# Designing a minibinder against the ATP synthase epsilon chain

The target is the ATP synthase epsilon chain from Candidatus Beckwithbacteria.

Target sequence: MAAKRLNLNILTQEEHVLSDEVDLVLAPASQGQIGILPGHASLLTQLSAGELFILKGPKMEVFAVSGGFLDIHRDQLTVMADSATRADDLSLAAAEAAKKRAEETLKQNLSDREFSLAEADLRKAVLELKVAKKRRKVYTG

Starting binder sequence: SSLEEEMKKFAQWLIDNKEIRELLKKYGVIFAYNLGKNKVDVTITFNGKKLHKEAEVDEDKAPEILIEILKELFKKALEEVKKEE

The predicted pose of the binder on its target:
């Protein structure tokens, strides 16, 4: 008898970020952190920006997610995020550069649409920078 | 200890406790938690029931206490399921 797992899909508007069977998900929900285990639970909730943790066997993986929605129906777990990046793929330099560009754009811009896009870019960059800093080891020598 | 490190320990605990995993799979479980400045607040929901516990803790101990509370609540959930059978 095999252990039951969650069928996880992490999606953004632009791509399928991950499709996998996992044992546990920790997600940053709007009213607090939630943990999801396999079973017959049903839930639709808003995600806040933060770290999404995924457990598969003894391994835990981390994604930076910038908000969105989480839907659980039976063992089908769908994360629809505005952005989602595997923490191991984050670059401190790239996140800092993206933050700087978004800040410069916000100084210039006028259209409501351009402002909203630059603001979203800034929120994404700030989140990614925070996650990248948290996971980077700094050595002297 | 960080939240990531403590959640890995919790995950290993679930792997080691097949009885808890199997019974909780029948009902589905969602847990919610908040790590406040001096507070840990945990709720689990299963089978239409809620079990809740909170504790006042130093900020640097909050991840460890979260996992202790999670283990305690899952054990209580297991006991409740067994008593209803």
């Amino acid at each position: 008898m095999a252990a039951k797992r969650l069928n996880l899909n992490i999606l953004t508007q632009e791509e399928h970020v991950l499709s996998d069977e996992v044992d546990l998900v920790l997600a940053p929900a709007s009213q607090g952190q939630i943990g999801i285990l396999p079973g017959h639970a049903s839930l639709l909730t808003q995600l806040s920006a933060g770290e999404l943790f995924i457990l598969k066997g003894p391994k835990m993986e981390v994604f930076a997610v910038s908000g969105g929605f989480l839907d659980i129906h039976r063992d089908q777990l769908t994360v629809m995020a505005d952005s989602a990046t595997r923490a191991d793929d984050l670059s401190l330099a790239a996140a800092e550069a993206a933050k700087k560009r978004a800040e410069e754009t916000l100084k210039q811009n006028l259209s409501d649409r351009e402002f909203s896009l630059a603001e979203a870019d800034l929120r994404k960059a700030v989140l990614e920078l925070k996650v990248a800093k948290k996971r980077r080891k700094v050595y002297t020598g | 200890s960080s939240l990531e490190e403590e959640m890995k320990k919790f995950a290993q605990w679930l792997i080691d406790n097949k009885e808890i995993r199997e019974l909780l799979k029948k009902y589905g479980v969602i847990f919610a938690y908040n790590l406040g400045k001096n507070k840990v607040d945990v709720t689990i929901t299963f089978n239409g029931k809620k079990l809740h516990k909170e504790a006042e803790v130093d900020e640097d101990k909050a991840p460890e206490i979260l996992i202790e509370i999670l283990k305690e609540l899952f054990k209580k959930a297991l006991e409740e399921v067994k008593k209803e059978e």

All structures and effects on binding described here come from computational prediction, not from laboratory measurement.

## Design 1

Problem: What happens when the binder takes Tyr27 to His in helix 2 and Lys61 to Val in helix 3?

Solution: Predicted binding is reduced, and the starting design remains the current lead. Tyr27 only grazes target His40, and Lys61 has no lasting partner on the target. The variant cannot be placed reliably, so contacts do not explain the loss.

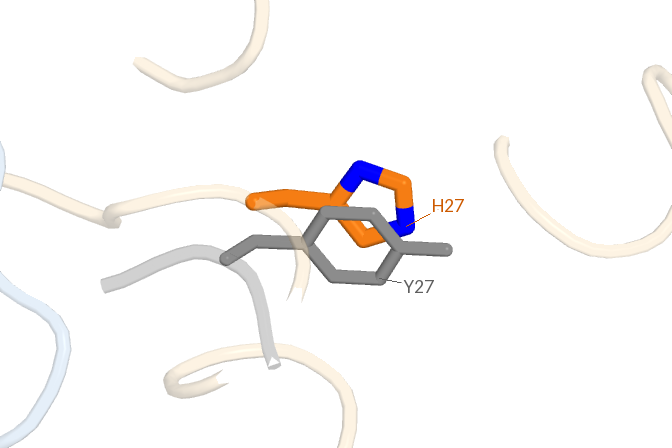
Binder edit Tyr27 to His, with the old side chain gray and the new one orange; target residues, blue in close-ups, are too distant to appear here. These views use one predicted model apiece and draw its polar contacts as dashes; a bond that most other predictions lack is treated as absent in the text.

## Design 2

Problem: How does the binder fare with Phe10 to His in helix 1 and Gly28 to Thr in a loop?

Solution: The pair is predicted to be damaging and is dropped. Phe10 makes no consistent target contact, while Gly28 brushes the target loop from Gly39 to Ala41. The variant's binding position is uncertain. Histidine might disturb the binder's own packing, or threonine might crowd the loop.

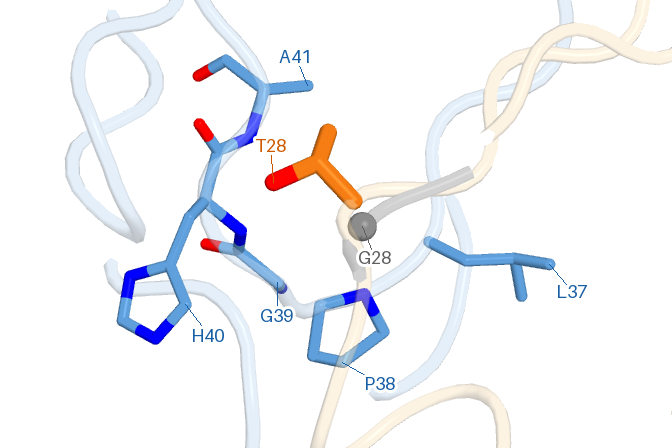
Gly28 to Thr, overlaid on the earlier design's pose, with target residues Leu37 through Ala41.

## Design 3

Problem: What follows from Phe10 to Tyr in binder helix 1 together with Lys25 to Glu in helix 2?

Solution: The modelled interaction gets weaker, so the current lead stands. Lys25 lightly touches target Lys4, Gly39 and His40. One edit reverses its charge and the other adds a hydroxyl to the Phe10 ring. No dependable complex emerges, and this design alone cannot separate their effects.

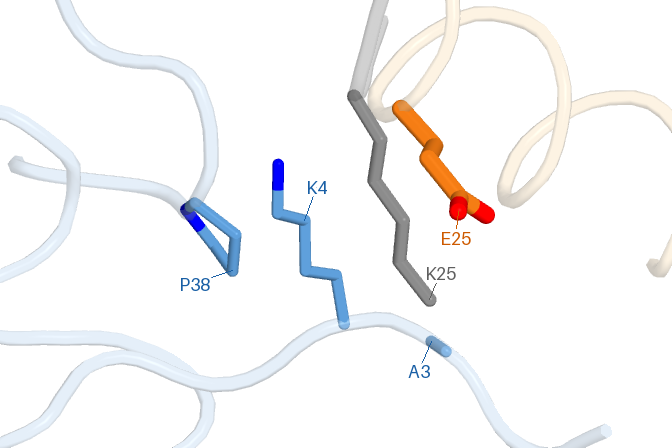
Lys25 to Glu, with target Ala3, Lys4 and Pro38.

## Design 4

Problem: What is the effect of Pro63 to Ala in binder helix 3?

Solution: Predicted binding is reduced, and proline stays. Pro63 has no regular contact with the target, yet the alanine variant lacks a well-defined docking position. The rigid proline may help shape the binder, but contacts offer no explanation.

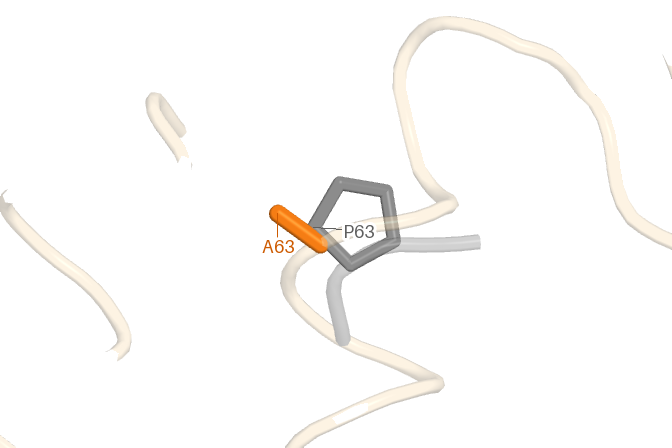
Pro63 to Ala, with no target residue near enough to draw.

## Design 5

Problem: How does the binder respond to Lys25 to Met in helix 2 and Phe31 to Tyr in strand 1?

Solution: The modelled interaction weakens, and neither edit is kept. Phe31 rests against target Leu24, Leu26 and Gly35, and its backbone hydrogen-bonds to that of Gly35. A tyrosine hydroxyl may suit this greasy patch poorly, though the variant's placement is unreliable and Met25 could also contribute.

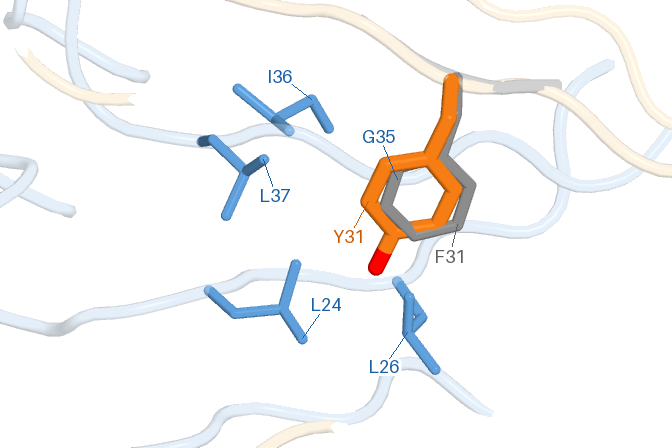
Phe31 to Tyr, superimposed on the earlier design's pose, with target Leu24, Leu26, Gly35, Ile36 and Leu37.

## Design 6

Problem: What happens when Lys8 to Phe in binder helix 1 accompanies the loop edit Gly28 to Thr?

Solution: Predicted binding is essentially unchanged, and the current lead is retained. Where Lys8 only skims target Met60, Phe8 lies against target Leu55, Pro58 and Met60. Thr28 meets target Ile34.

The binder also shifts. Its Glu4, Met7 and Leu14 gain contacts with target Val62, Phe53 and Leu24, respectively, while its Ile30 leaves target Ala41 and Leu43 and its Phe31 leaves target Leu24. Gains and losses appear to cancel.

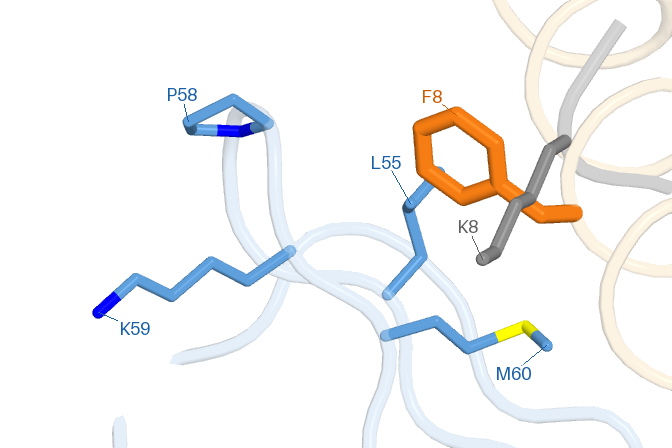
Lys8 to Phe, with target Leu55, Pro58, Lys59 and Met60.

## Design 7

Problem: What does Lys25 to Glu in binder helix 2 do on its own?

Solution: The edit is predicted to be advantageous, and this design becomes the current lead. Lys25 had only glancing contact with target Lys4, whereas Glu25 settles against it. Replacing a like charge with an opposite one probably accounts for the gain. It also points to Phe10 to Tyr as the liability in design 3.

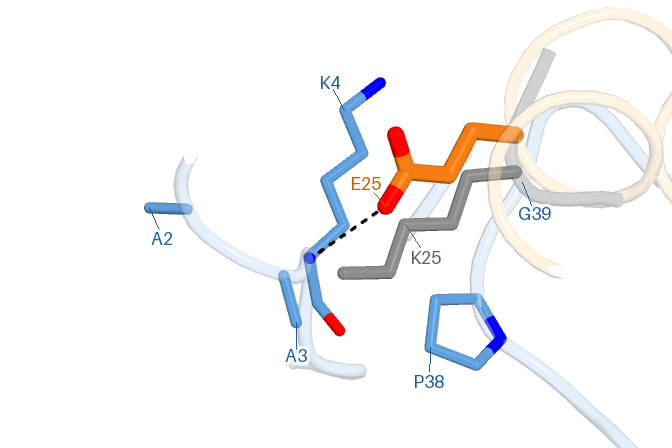
Lys25 to Glu, with target Ala2, Ala3, Lys4, Pro38 and Gly39.

## Design 8

Problem: What comes of Val29 to Met and Phe31 to Asn, both in binder strand 1?

Solution: Predicted binding is greatly reduced, and both edits are discarded. In the current lead, Val29 grazes target Leu37 and Ala41, and Phe31 nestles among target Leu24, Leu26, Gly35 and Leu37. The variant finds no convincing position. Small, polar asparagine probably cannot cover those leucines, although the longer Met29 may also interfere.

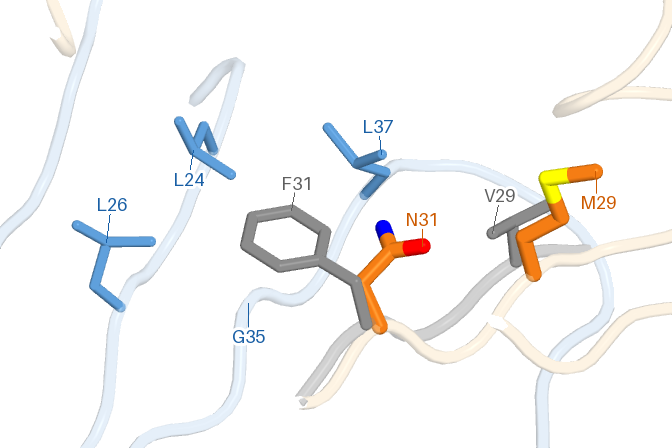
Phe31 to Asn and Val29 to Met, overlaid on the earlier design's pose, with target Leu24, Leu26, Gly35 and Leu37.

## Design 9

Problem: How does the binder fare with Ala11 to Val in helix 1 and Phe31 to Leu in strand 1?

Solution: The modelled interaction gets much weaker, leaving the current lead in place. Ala11 sits against target Leu55, where a branched valine may be too bulky. Leu31 stays hydrophobic but lacks the broad ring that spans the target's leucines. With the new arrangement uncertain, either edit could be responsible.

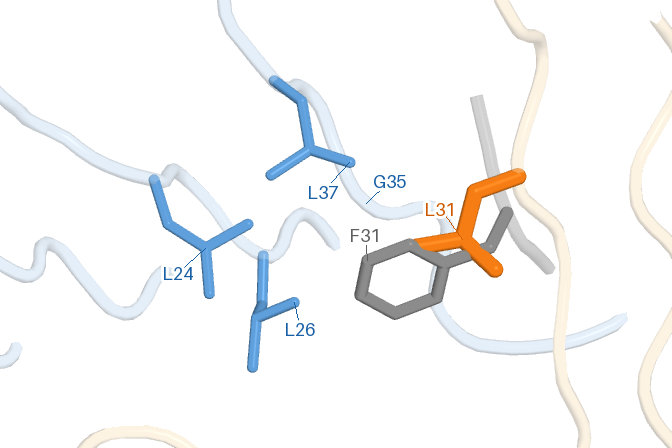
Phe31 to Leu, with target Leu24, Leu26, Gly35 and Leu37.

## Design 10

Problem: What follows from Met7 to Ile in binder helix 1 and Ala32 to Val in strand 1?

Solution: Predicted binding is greatly improved, and both edits enter the current lead. Ile7 keeps methionine's contact with target Leu26 and adds target Met60. Ala32 scarcely reached target Gln33 and Ile34, whereas Val32 presses against target Gln31, Gly32 and Ile34.

Fuller hydrophobic packing is a plausible cause, and valine also suits a strand, but neither edit can be credited alone. The gain comes even though binder Glu4 loses its salt bridge to target Arg135.

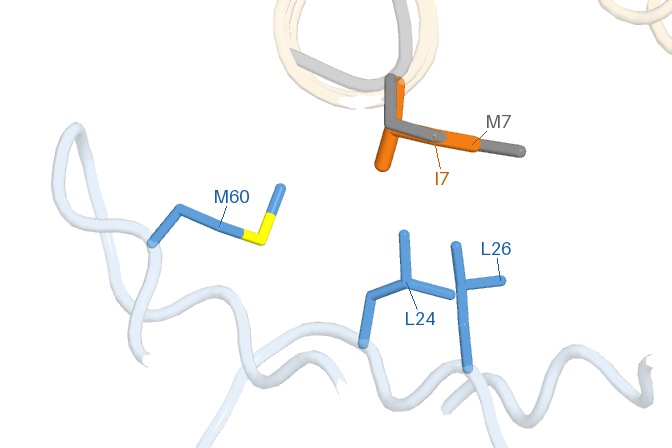
Met7 to Ile, with target Leu24, Leu26 and Met60.

## Design 11

Problem: What is the effect of Glu25 to Trp in binder helix 2 with Gly28 to Asp in the following loop?

Solution: The combination is predicted to be damaging and is not carried forward. In the current lead, both positions touch the target only lightly. Trp25 spreads over target Met1, Ala3, Lys4 and Pro38, while Asp28 meets target His40 and Ala41 and hydrogen-bonds to the latter's backbone. Binder Glu4 regains its bridge to target Arg135, and binder Ala11 contacts target Leu55.

These added contacts do not explain the result. Losing the negative charge near target Lys4, or glycine's backbone freedom, may outweigh them.

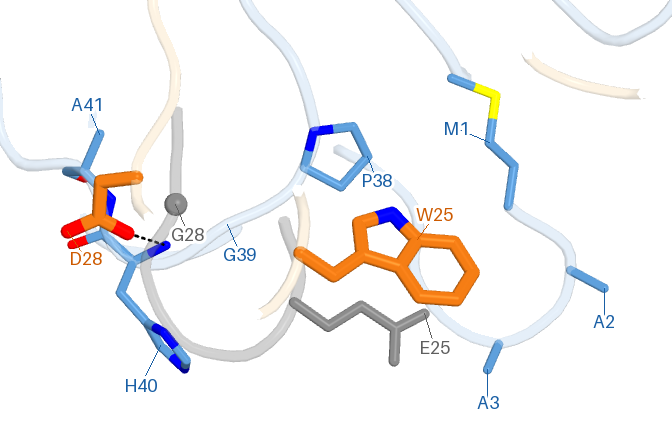
Glu25 to Trp and Gly28 to Asp, with target Met1 through Ala3 and Pro38 through Ala41.

## Design 12

Problem: How does the binder respond to Glu4 to Gln in helix 1 and Phe31 to Gly in strand 1?

Solution: Predicted binding falls sharply, and the current lead stands. Glu4 lies against target Phe53 and Met60, and glutamine keeps its size without its charge. Glycine removes the whole side chain covering target Leu24, Leu26 and Leu37. That seems the likelier cause, but the edits come together and yield no trustworthy complex.

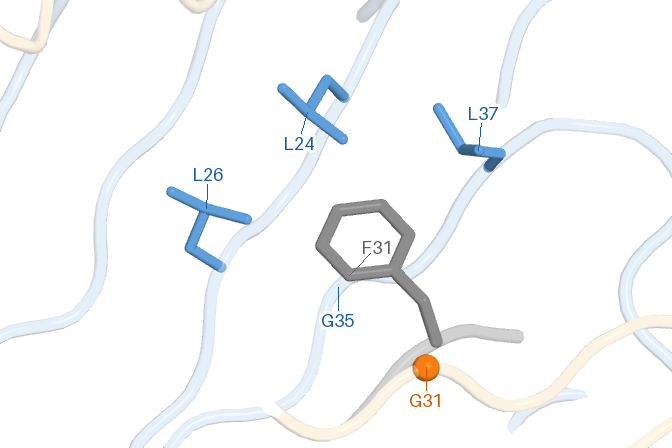
Phe31 to Gly, with target Leu24, Leu26, Gly35 and Leu37.

## Design 13

Problem: What does Glu4 to Arg in binder helix 1 do on its own?

Solution: The modelled interaction gets weaker, so glutamate stays. Arg4 forms a salt bridge with target Glu51 and keeps the contact with target Phe53, but loses target Met60. The lost packing, or a positive charge near target Arg135, may cost more than the new bridge provides.

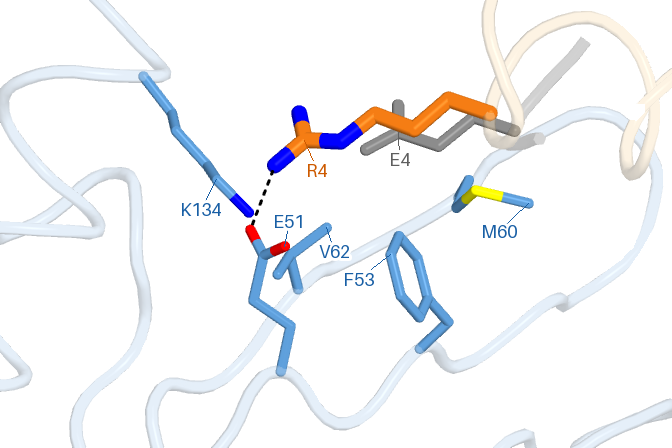
Glu4 to Arg, with target Glu51, Phe53, Met60, Val62 and Lys134.

## Design 14

Problem: What comes of Glu22 to Asp in binder helix 2 and Tyr33 to Phe in strand 1?

Solution: The modelled interaction gets stronger, and both edits join the current lead. Phe33 preserves tyrosine's packing and backbone hydrogen bond with target Gln33, and also reaches target Leu26. The bridge between binder Glu4 and target Arg135 returns.

A ring without a hydroxyl may suit the leucine better. Neither residue at binder position 22 holds a target contact, but an indirect contribution cannot be excluded.

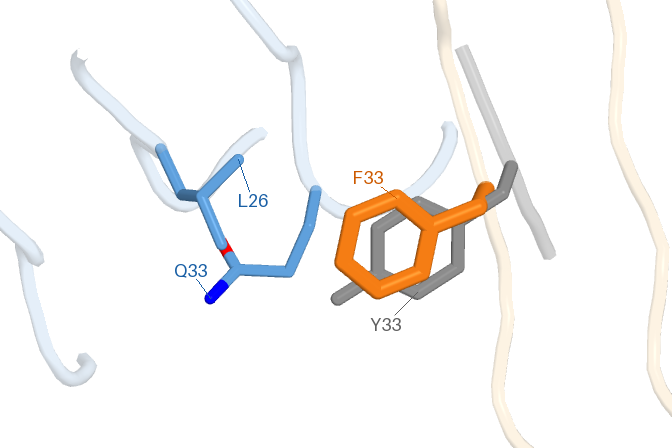
Tyr33 to Phe, with target Leu26 and Gln33.

## Design 15

Problem: What happens with Arg21 to Met in binder helix 2?

Solution: The edit is predicted to be tolerated, with no clear gain, and is not adopted. Arg21 brushes target Met1, and Met21 fits against it more closely. A chain end is often mobile, so packing there may be worth little.

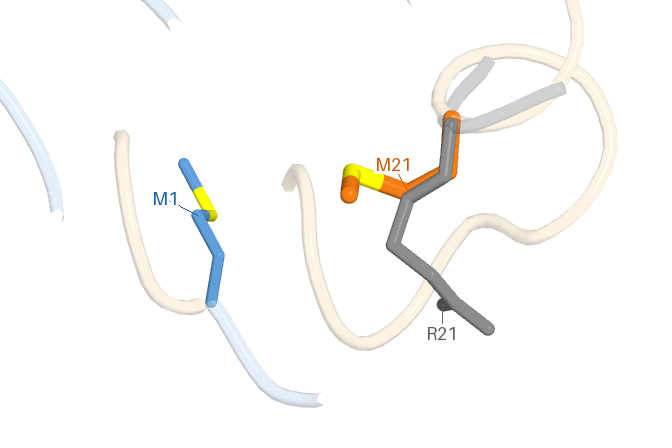
Arg21 to Met, with target Met1.

## Design 16

Problem: What is the effect of Ala55 to Val in binder strand 3?

Solution: Predicted binding is about the same, and the current lead keeps alanine. Neither side chain engages the target consistently, which fits a neutral result.

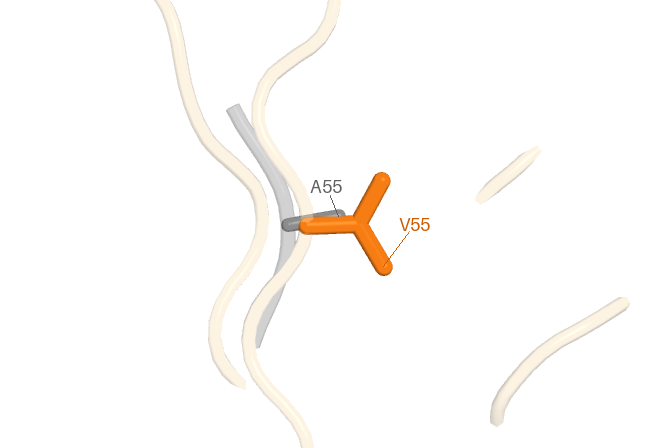
Ala55 to Val, with no target residue close enough to show.

## Design 17

Problem: How does the binder fare with Glu4 to Phe in helix 1 and Phe31 to Thr in strand 1?

Solution: The pair is predicted to be severely damaging and is dropped. Glu4 contacts target Phe53 and Met60 and forms a bridge to target Arg135 that phenylalanine cannot make. Threonine is probably too small and polar to replace Phe31 against target Leu26, Gly35 and Leu37. The variant has no reliable placement, and both losses may matter.

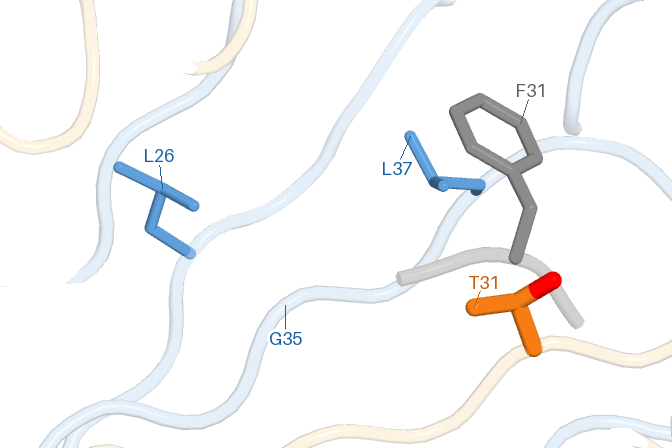
Phe31 to Thr, with target Leu26, Gly35 and Leu37.

## The best design overall

Design 14 is the best of the series, carrying Met7 to Ile, Glu22 to Asp, Lys25 to Glu, Ala32 to Val and Tyr33 to Phe. Its predicted binding is greatly improved over the start, and its interface is modelled with confidence.

Final binder sequence: SSLEEEIKKFAQWLIDNKEIRDLLEKYGVIFVFNLGKNKVDVTITFNGKKLHKEAEVDEDKAPEILIEILKELFKKALEEVKKEE

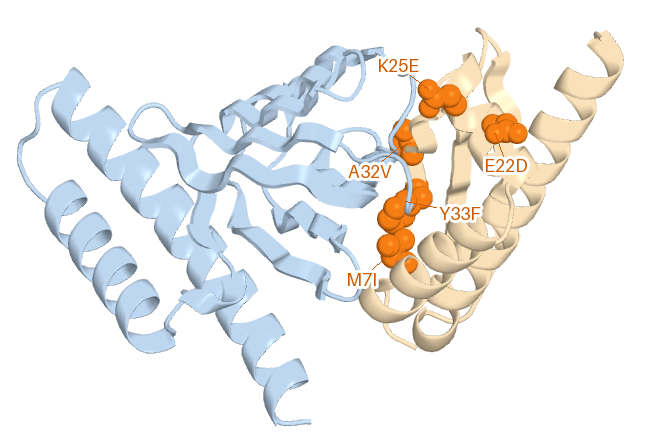
The whole final complex, with the target pale blue, the binder pale orange and the side chains that differ from the start as orange spheres.

## What this target wants from a binder

The predictions favor a hydrophobic binder strand that pairs with the target's strand. Binder Phe31 and Phe33 make backbone hydrogen bonds to target Gly35 and Gln33, and binder Asn34 bonds to the backbone of target Gln31. Both rings contact target Leu26, while binder Ile30 covers target Ala41 and Leu43, and binder Val32 meets target Gln31 and Gly32.

Around that strand, the favored design adds nonpolar packing: binder Ile7 on target Leu24, Leu26 and Met60, binder Leu3 on target Phe53, and binder Leu14, Leu24 and Phe74 around target Leu37. Binder Lys8 lies along target Leu55 and bonds to the backbone of target Pro58. Glutamates are favored at binder positions 4 and 25, opposite target Arg135 and Lys4.

The predictions argue against replacing binder Phe31, since every design that does so fares worse, though always alongside another edit. They also disfavor arginine at position 4 and suggest caution at binder Phe10 and Pro63, despite their lack of steady target contacts. Extra contacts alone, as with binder Phe8, Met21 or Trp25, do not ensure stronger predicted binding.